# Designing a minibinder for an archaeal ribonucleoprotein

The target, a ribonucleoprotein from a Thermoprotei archaeon, has this sequence: MKTGGRCMSVVTPSRRFNSELVSLLDHEVKVRTVSGKEYRGILLGFDINSKDLVLGNAKDSSGTEYPRVFIFSNVLSEIITQTPPIDMEALARILEEKFPKMIRYFPEARTITVMEKIRVTDEGVFGSGPIAEKVRKIFEEFVGKGG

The 94-residue starting binder is: SSEEELDRLMQRLNSLVAEYPLSREQRRFARQLARLVDGVYEDPELSREQRESIKGYLEKELAERFEGEAERNPDLREFPEEFRRAVEDYEREQ

The predicted pose of the binder on its target:
């Protein structure tokens, strides 16, 4: 696809990269610039072509607050997630023990379905009824133990 | 390729989320559903019956999440339908 002078950032079909970046929208992130400045705030948006981004309710390392910070891609070094991921594979195994043959785990979506009627994600349990409440209790216990 | 077609579906879904006046919680919710759609159609081990069951669930959850929003913001009535139509269009092309 590319000539022998390959550009390191252009080769991949970035499908997974873009999906991960989009998943950060509306979540708190930490951004580090090439000068070493750090900002923590809500990722409000990014330009898909340039990858310039905007944070809301941001704070820098000195604690100074900014309603909006635009960070242009030429100075952007890293975007870092702040929340440790839930071990969804371990949670799926626990749920499979309780609900045999009713569980499907979708790793890239970080989503577990139970009876194809209940959805379990990093943000909680979605669904209603007695089974959903049992799943919710298991989820809360798992997350409370640092799972 | 089928990967390119799924990527176009994902771009379409993410554009819908960006274009409608959704709350931040609604956007997170809709993006989570889009990622699940991606996983469902990317997984070669799912049967047609399993795919249809999960799709039906997603459509119900999406519709219920936006139930009653029309009085405040009529555009939100159309969002679940446009999301569903995007997925249906993709399926029709397969």
């Amino acid at each position: 696809m590319k000539t022998g002078g390959r550009c390191m950032s252009v080769v991949t079909p970035s499908r997974r990269f873009n999906s991960e970046l989009v998943s950060l929208l509306d979540h708190e992130v930490k951004v580090r610039t090439v000068s070493g400045k750090e900002y923590r705030g809500i990722l409000l948006g990014f330009d898909i072509n340039s990858k310039d981004l905007v944070l809301g309710n941001a704070k820098d390392s000195s604690g100074t607050e900014y309603p909006r910070v635009f960070i242009f891609s030429n100075v952007l070094s890293e975007i870092i997630t702040q929340t440790p991921p839930i071990d969804m594979e371990a949670l799926a195994r626990i749920l499979e023990e309780k609900f045999p043959k009713m569980i499907r785990y979708f790793p890239e979506a970080r989503t577990i379905t139970v009876m194809e009627k209940i959805r379990v994600t990093d943000e909680g349990v979605f669904g209603s009824g007695p089974i959903a409440e049992k799943v919710r209790k298991i989820f809360e216990e798992f997350v409370g133990k640092g799972g | 390729s089928s990967e390119e077609e799924l990527d176009r579906l994902m771009q379409r879904l993410n554009s819908l989320v960006a274009e409608y006046p959704l709350s931040r919680e609604q956007r997170r919710f809709a993006r989570q559903l889009a990622r699940l759609v991606d996983g469902v159609y990317e997984d070669p081990e799912l049967s047609r019956e399993q795919r249809e069951s999960i799709k039906g669930y997603l459509e119900k959850e999406l519709a219920e999440r936006f139930e009653g929003e029309a009085e405040r913001n009529p555009d939100l009535r159309e969002f679940p339908e446009e999301f569903r139509r995007a997925v249906e269009d993709y399926e029709r092309e397969q």

The site spans the target's Arg15 helix, the strand residues around Asp26, and a sheet surface carrying Arg104, Phe106 and Arg119. The binder meets it with its first three helices, chiefly the second.

All structures and binding effects here are computed, and however believable, none has been measured. Each mutant is compared with its parent, the best design so far, and only an improvement replaces that parent.

## R27L and L36F

Could you tell me whether R27L with L36F improves predicted affinity? No, it drops sharply.

In the parent's helix 2, Arg27 forms a salt bridge with target Asp26, and Leu36 rests on target Phe106 and Thr111. The mutant has no reliable pose. Leucine cannot supply the charge, and phenylalanine may be too bulky.

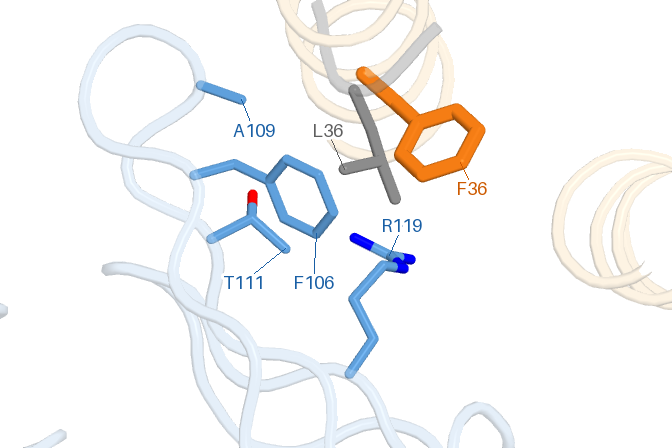
L36F is overlaid on the parent's pose near target Phe106 and Thr111, with the old side chain gray, the new orange and target residues blue. These views use one predicted model apiece and draw its polar contacts as dashes; a bond that most other predictions lack is treated as absent in the text.

## G39A and Q50E

Consider G39A with Q50E: does the pair raise, lower or preserve modelled binding? It raises it, and this mutant becomes the parent.

Gly39 in helix 2 only grazes target Phe106, whereas alanine packs against the ring. In helix 3, Gln50 brushes target Glu116; glutamate gains a salt bridge with target Arg104, despite Glu116's like charge nearby. Either gain could be responsible.

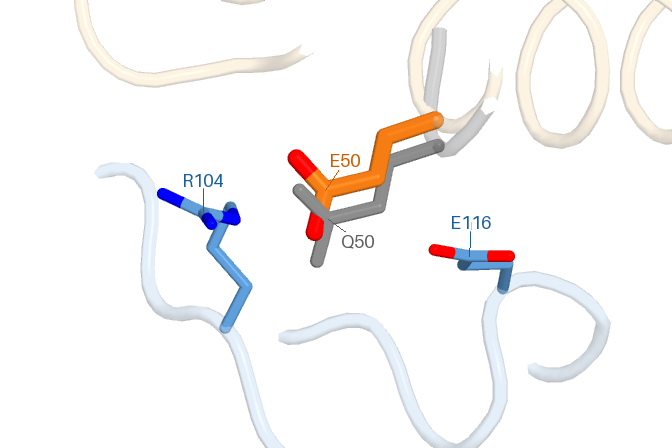
Q50E is shown with target Arg104 and Glu116.

## R27D and D38W

What is the expected outcome of R27D with D38W? Binding is likely much impaired.

The parent's Arg27 pairs with target Asp26, and its Asp38, also in helix 2, with target Arg15. No dependable pose emerges, plausibly because one bridge becomes a repulsion and the other loses its acid to a bulky ring.

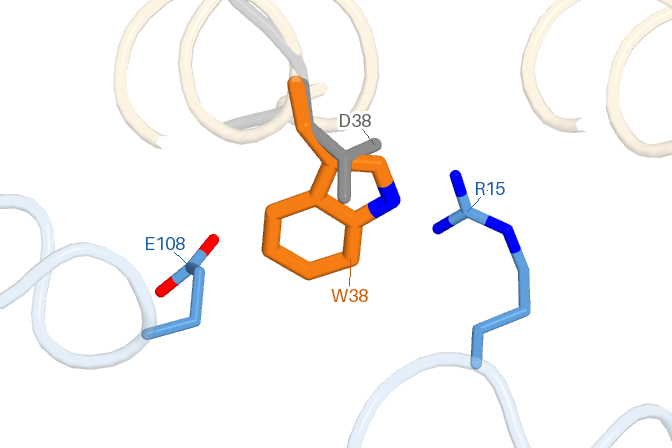
D38W is overlaid on the parent's pose near target Arg15 and Glu108.

## L6Q and R27D

Do L6Q and R27D improve predicted affinity? No, it falls steeply.

Leu6 in helix 1 lies against target Arg15, a greasy contact that glutamine may make less well. Aspartate at 27 would again face target Asp26. The mutant's placement is uncertain, so both explanations are inferences.

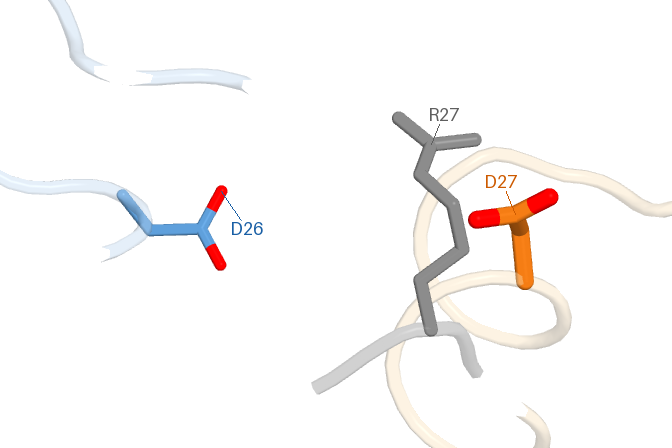
R27D is shown with target Asp26.

## D7E and A39E

Does D7E with A39E raise, lower or preserve computed binding? It lowers it.

Glu7 in helix 1 keeps Asp7's salt bridge to target Arg15 but loses its packing. Like alanine, Glu39 touches target Phe106, and it adds hydrogen bonds to the backbone of target Glu108 and Ala109. However, its charge approaches Glu108's, which may outweigh those gains.

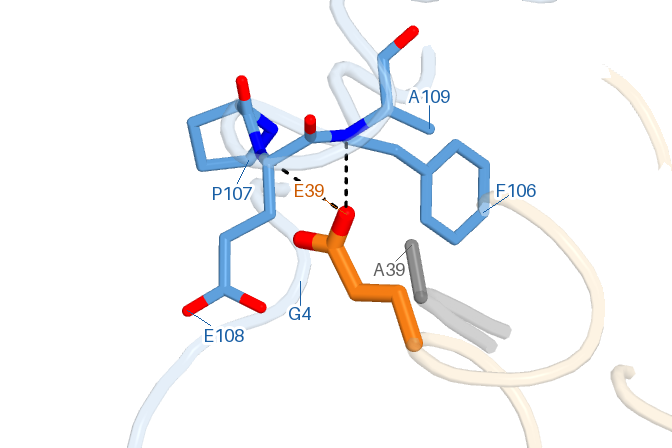
A39E is shown with target Phe106, Glu108 and Ala109.

## M10Q and E52Q

How should M10Q with E52Q compare with the parent? Binding is likely improved, and both substitutions carry forward.

Position 10 in helix 1 skims target Arg15 as either residue, and position 52 in helix 3 has no lasting target contact before or after. The contacts do not explain this gain.

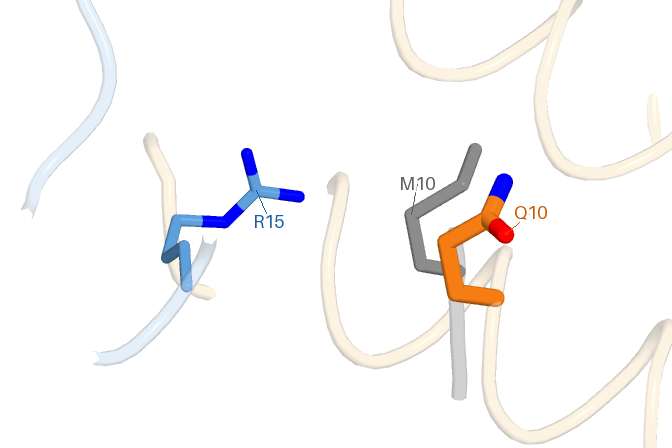
M10Q is shown with target Arg15.

## A18L and S53R

Would you say that A18L with S53R improves predicted affinity? No, it drops a long way.

Ala18 in helix 1 makes no regular target contact, while Ser53 in helix 3 hydrogen-bonds to target Glu116. Both replacements are larger and might cause crowding, but without a trustworthy pose the cause stays open.

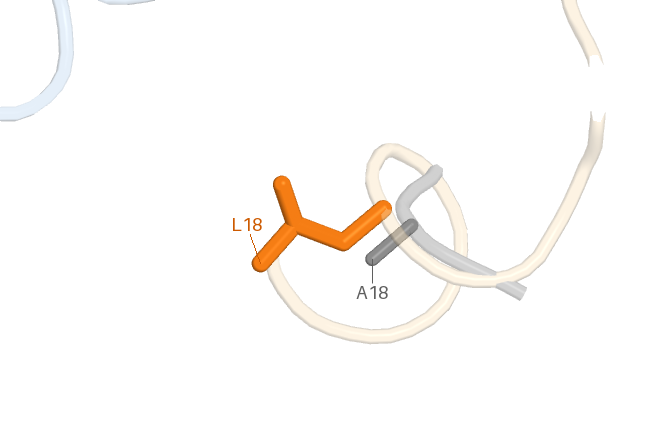
A18L is overlaid on the parent's pose, with no target residue close enough to draw.

## Q32D and S53R

Take Q32D with S53R: is modelled binding raised, lowered or preserved? It is greatly lowered.

Gln32 in helix 2 hydrogen-bonds to target Arg119 and Thr121. Aspartate is shorter and lacks the amide's donor, so it may not span both. Ser53's bond to target Glu116 is also at stake, and no clear pose separates the effects.

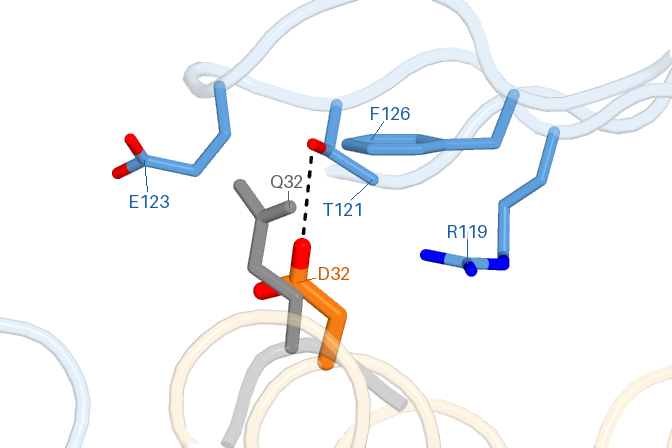
Q32D is shown with target Arg119 and Thr121.

## D7E and R27H

What binding is expected from D7E with R27H? It is likely far weaker than the parent's.

Histidine, shorter than arginine and mostly neutral, only brushes target Asp26, losing the salt bridge. Glu7 loses Asp7's bridge to target Arg15, although it kept that bridge alongside A39E. This suggests a wider loosening of the interface.

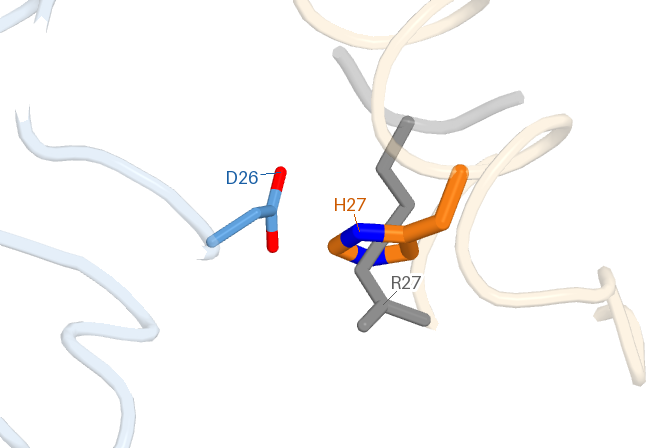
R27H is shown with target Asp26.

## F29S and Q32E

Can F29S with Q32E improve predicted affinity? No, it declines severely.

Phe29 in helix 2 hardly reaches target Arg119, though its ring may support the binder's fold. Glutamate matches Gln32 in length but cannot donate a hydrogen bond, which may matter beside target Thr121. The mutant finds no convincing pose.

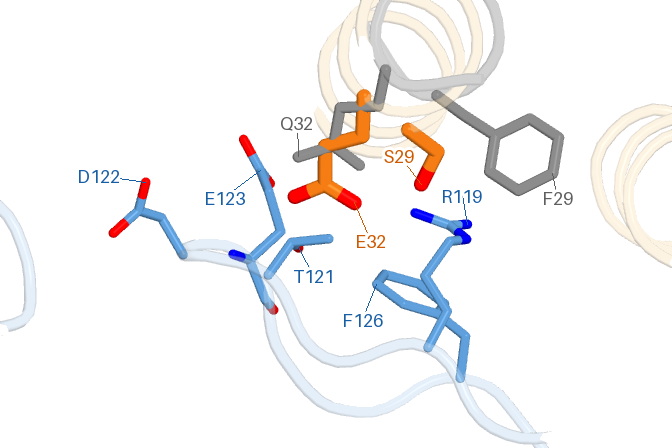
Q32E and F29S are overlaid on the parent's pose near target Arg119, Thr121 and Phe126.

## F29Y and E61R

Consider F29Y with E61R: what happens to computed binding? It is lowered substantially.

Glu61 in helix 3 forms a salt bridge with target Arg119, so arginine would probably be repelled. Tyrosine adds a hydroxyl to Phe29, which sits at the fringe of that same target residue. With no reliable pose, the blame cannot be divided.

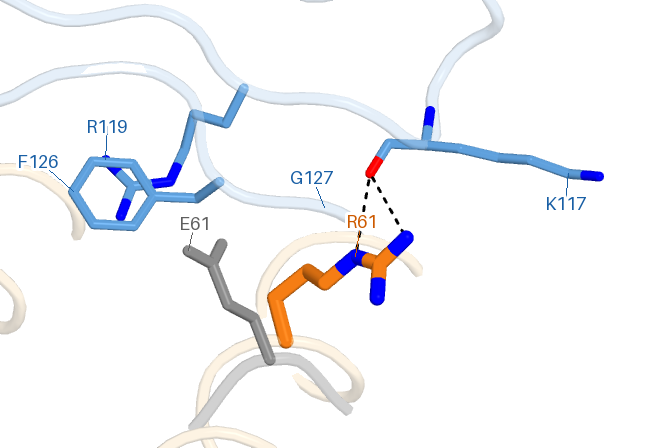
E61R is shown with target Lys117, Arg119 and Phe126.

## S53R and Y57M

What is the expected outcome of S53R with Y57M? Binding is likely much improved, and this mutant becomes the parent.

Arg53 replaces serine's hydrogen bond to target Glu116 with packing and a salt bridge. One turn along helix 3, Met57 keeps tyrosine's packing on target Glu116 through Arg119, while giving up a hydrogen bond to the backbone of target Phe126. Both earlier S53R mutants retained Tyr57 and fared badly, so flexible methionine may make room for arginine, although their other substitutions could equally explain the difference.

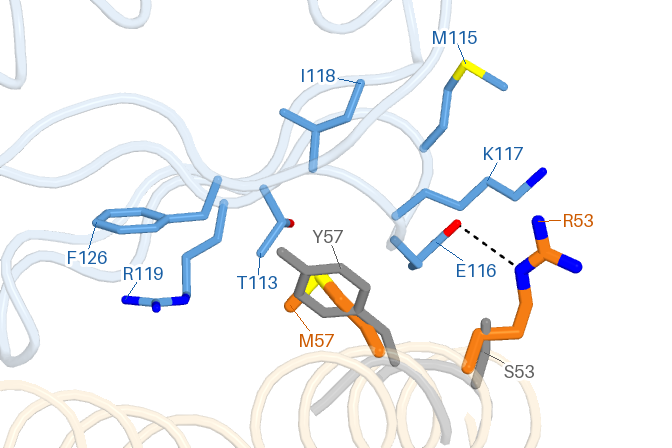
Y57M and S53R are shown with target Glu116, Lys117, Ile118, Arg119 and Phe126.

## Q32W and E50Q

Could you tell me whether Q32W with E50Q improves predicted affinity? No, it drops heavily.

Trp32 hydrogen-bonds to target Thr111 and the Ala109 backbone, but merely packs on target Arg119 and Thr121, where glutamine made hydrogen bonds. Gln50 trades the salt bridge with target Arg104 for a hydrogen bond to target Glu116. The new contacts apparently do not repay the losses.

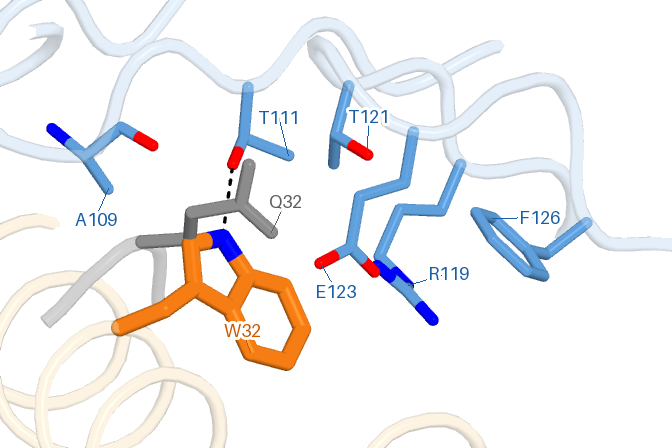
Q32W is shown with target Ala109, Thr111, Arg119 and Thr121.

## R35V and E61I

Does R35V with E61I raise, lower or preserve modelled binding? It lowers it sharply.

Arg35 in helix 2 bridges to target Glu20 and hydrogen-bonds to target Ser19 and the Glu108 backbone. Valine keeps only the packing on target Ala109. Ile61 lies against target Arg119 and Phe126 but forfeits glutamate's salt bridge. Hydrophobic contact seems a poor replacement for these polar links.

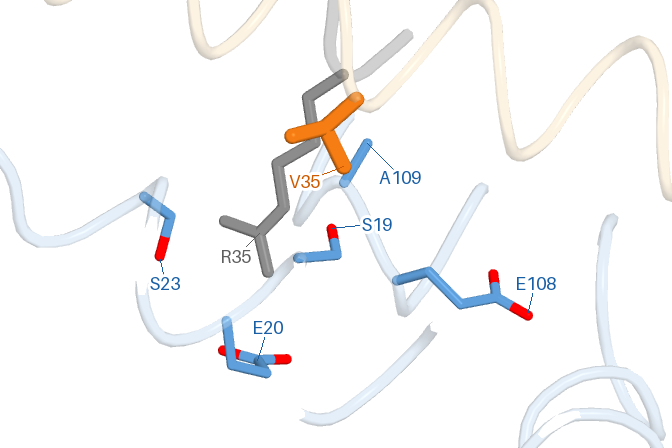
R35V is shown with target Ser19, Glu20, Glu108 and Ala109.

## N14F and V37A

How should N14F with V37A compare with the parent? Binding is likely much impaired.

Asn14 in helix 1 grazes target Val22, whereas Phe14 makes no stable target contact, and neither does either residue at 37 in helix 2. Yet the binder's Asp7 and Arg27 lose their salt bridges. Shrinking valine may disturb the packing between helices, but the direct contacts offer no explanation.

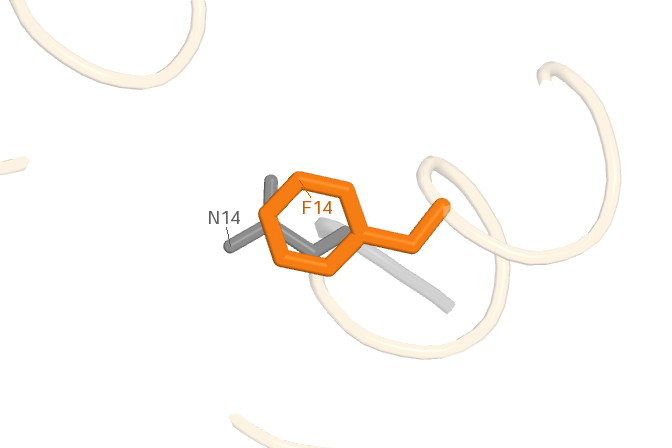
N14F is shown with the parent overlaid on the new pose and no target residue close enough to draw.

## N14F and Y90F

Does N14F with Y90F improve predicted affinity? No, it falls considerably.

Here Phe14 reaches well beyond asparagine, packing on target Asn18, Ser19, Val22 and Ile48. Position 90 in helix 4 stays off the target. Meanwhile the binder's Arg28 loses its hold on target Asp26. Both Phe14 mutants weaken contacts there, so the ring may unsettle the interface, though it is never tested alone.

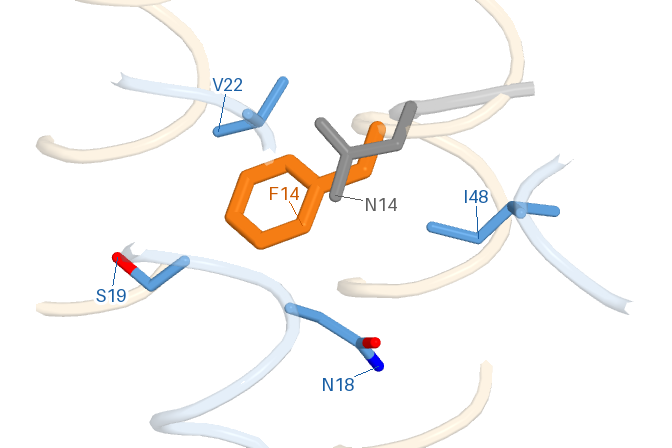
N14F is shown near target Asn18, Ser19, Val22 and Ile48, with the parent overlaid on the new pose.

## R28M and L36R

Take R28M with L36R: is computed binding raised, lowered or preserved? It is lowered by a wide margin.

Met28 in helix 2 still packs on target Asp26 and His27, but loses arginine's backbone hydrogen bond to the former and its salt bridge to target Glu123. Arg36 abandons leucine's contact with target Phe106, hydrogen-bonds to target Thr111 and brings positive charge near target Arg119. The pose shifts and the binder's Gln32 loses its hydrogen bonds, probably adding to the cost.

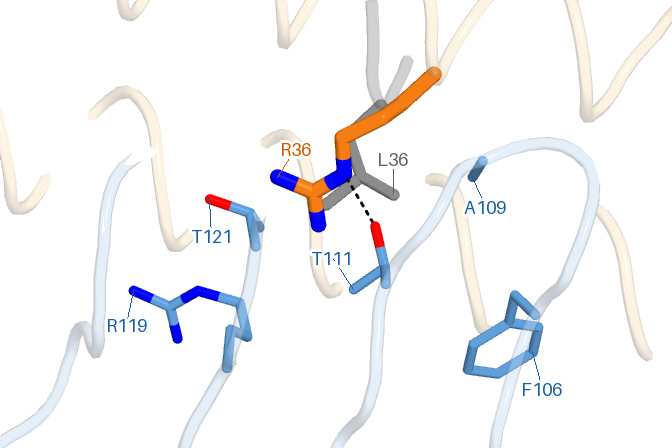
L36R is shown with target Phe106, Thr111, Arg119 and Thr121.

## Q32L and D38Q

What is the expected outcome of Q32L with D38Q? Binding is likely far weaker.

Leucine cannot make Gln32's hydrogen bonds to target Arg119 and Thr121, and only skims target Val22 and Ala109. Neutral Gln38 lets go of target Arg15, with which aspartate formed a salt bridge. Either loss could account for the decline.

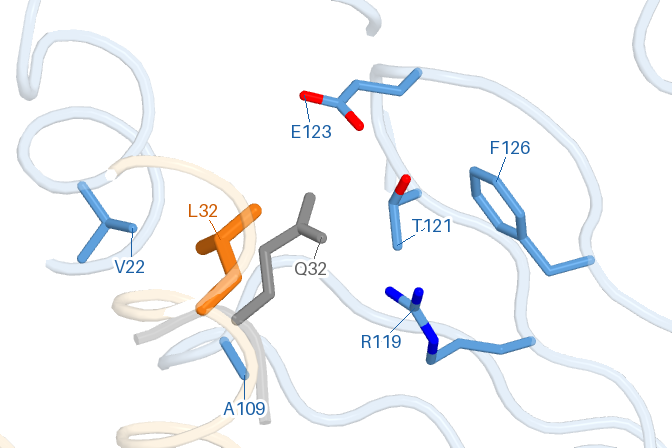
Q32L is shown with target Val22, Ala109, Arg119 and Thr121.

## What the target wants from a binder

The best design carries M10Q, G39A, Q50E, E52Q, S53R and Y57M, and is predicted to bind far better than the start, with a confidently modelled interface. Its sequence is: SSEEELDRLQQRLNSLVAEYPLSREQRRFARQLARLVDAVYEDPELSREERQRIKGMLEKELAERFEGEAERNPDLREFPEEFRRAVEDYEREQ

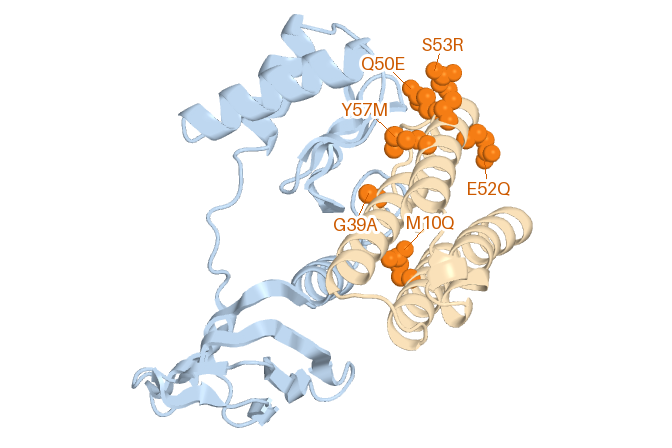
The final complex shows the target in pale blue, the binder in pale orange and the side chains that differ from the start as orange spheres.

The predictions favor matched charges around a compact hydrophobic patch. The binder's Asp7, Asp38 and Glu42 meet target Arg15, while its Glu50 and Glu61 meet target Arg104 and Arg119. Binder arginines serve the target's acids: 27 and 31 for Asp26, 28 for Glu123, 35 for Glu20, and 53, accompanied by Met57, for Glu116.

Around target Phe106, the models favor modest nonpolar side chains, namely the binder's Leu36, Ala39, Val40, Leu46 and Ile54. At binder position 32 they favor glutamine, whose amide links target Arg119 and Thr121; every mutant replacing it fares much worse.

Because substitutions come in pairs, individual effects remain inferred. With that caution, the predictions argue against removing or reversing paired charges, placing an acid at binder position 39 beside target Glu108, putting bulk or charge at 36, and introducing phenylalanine at 14.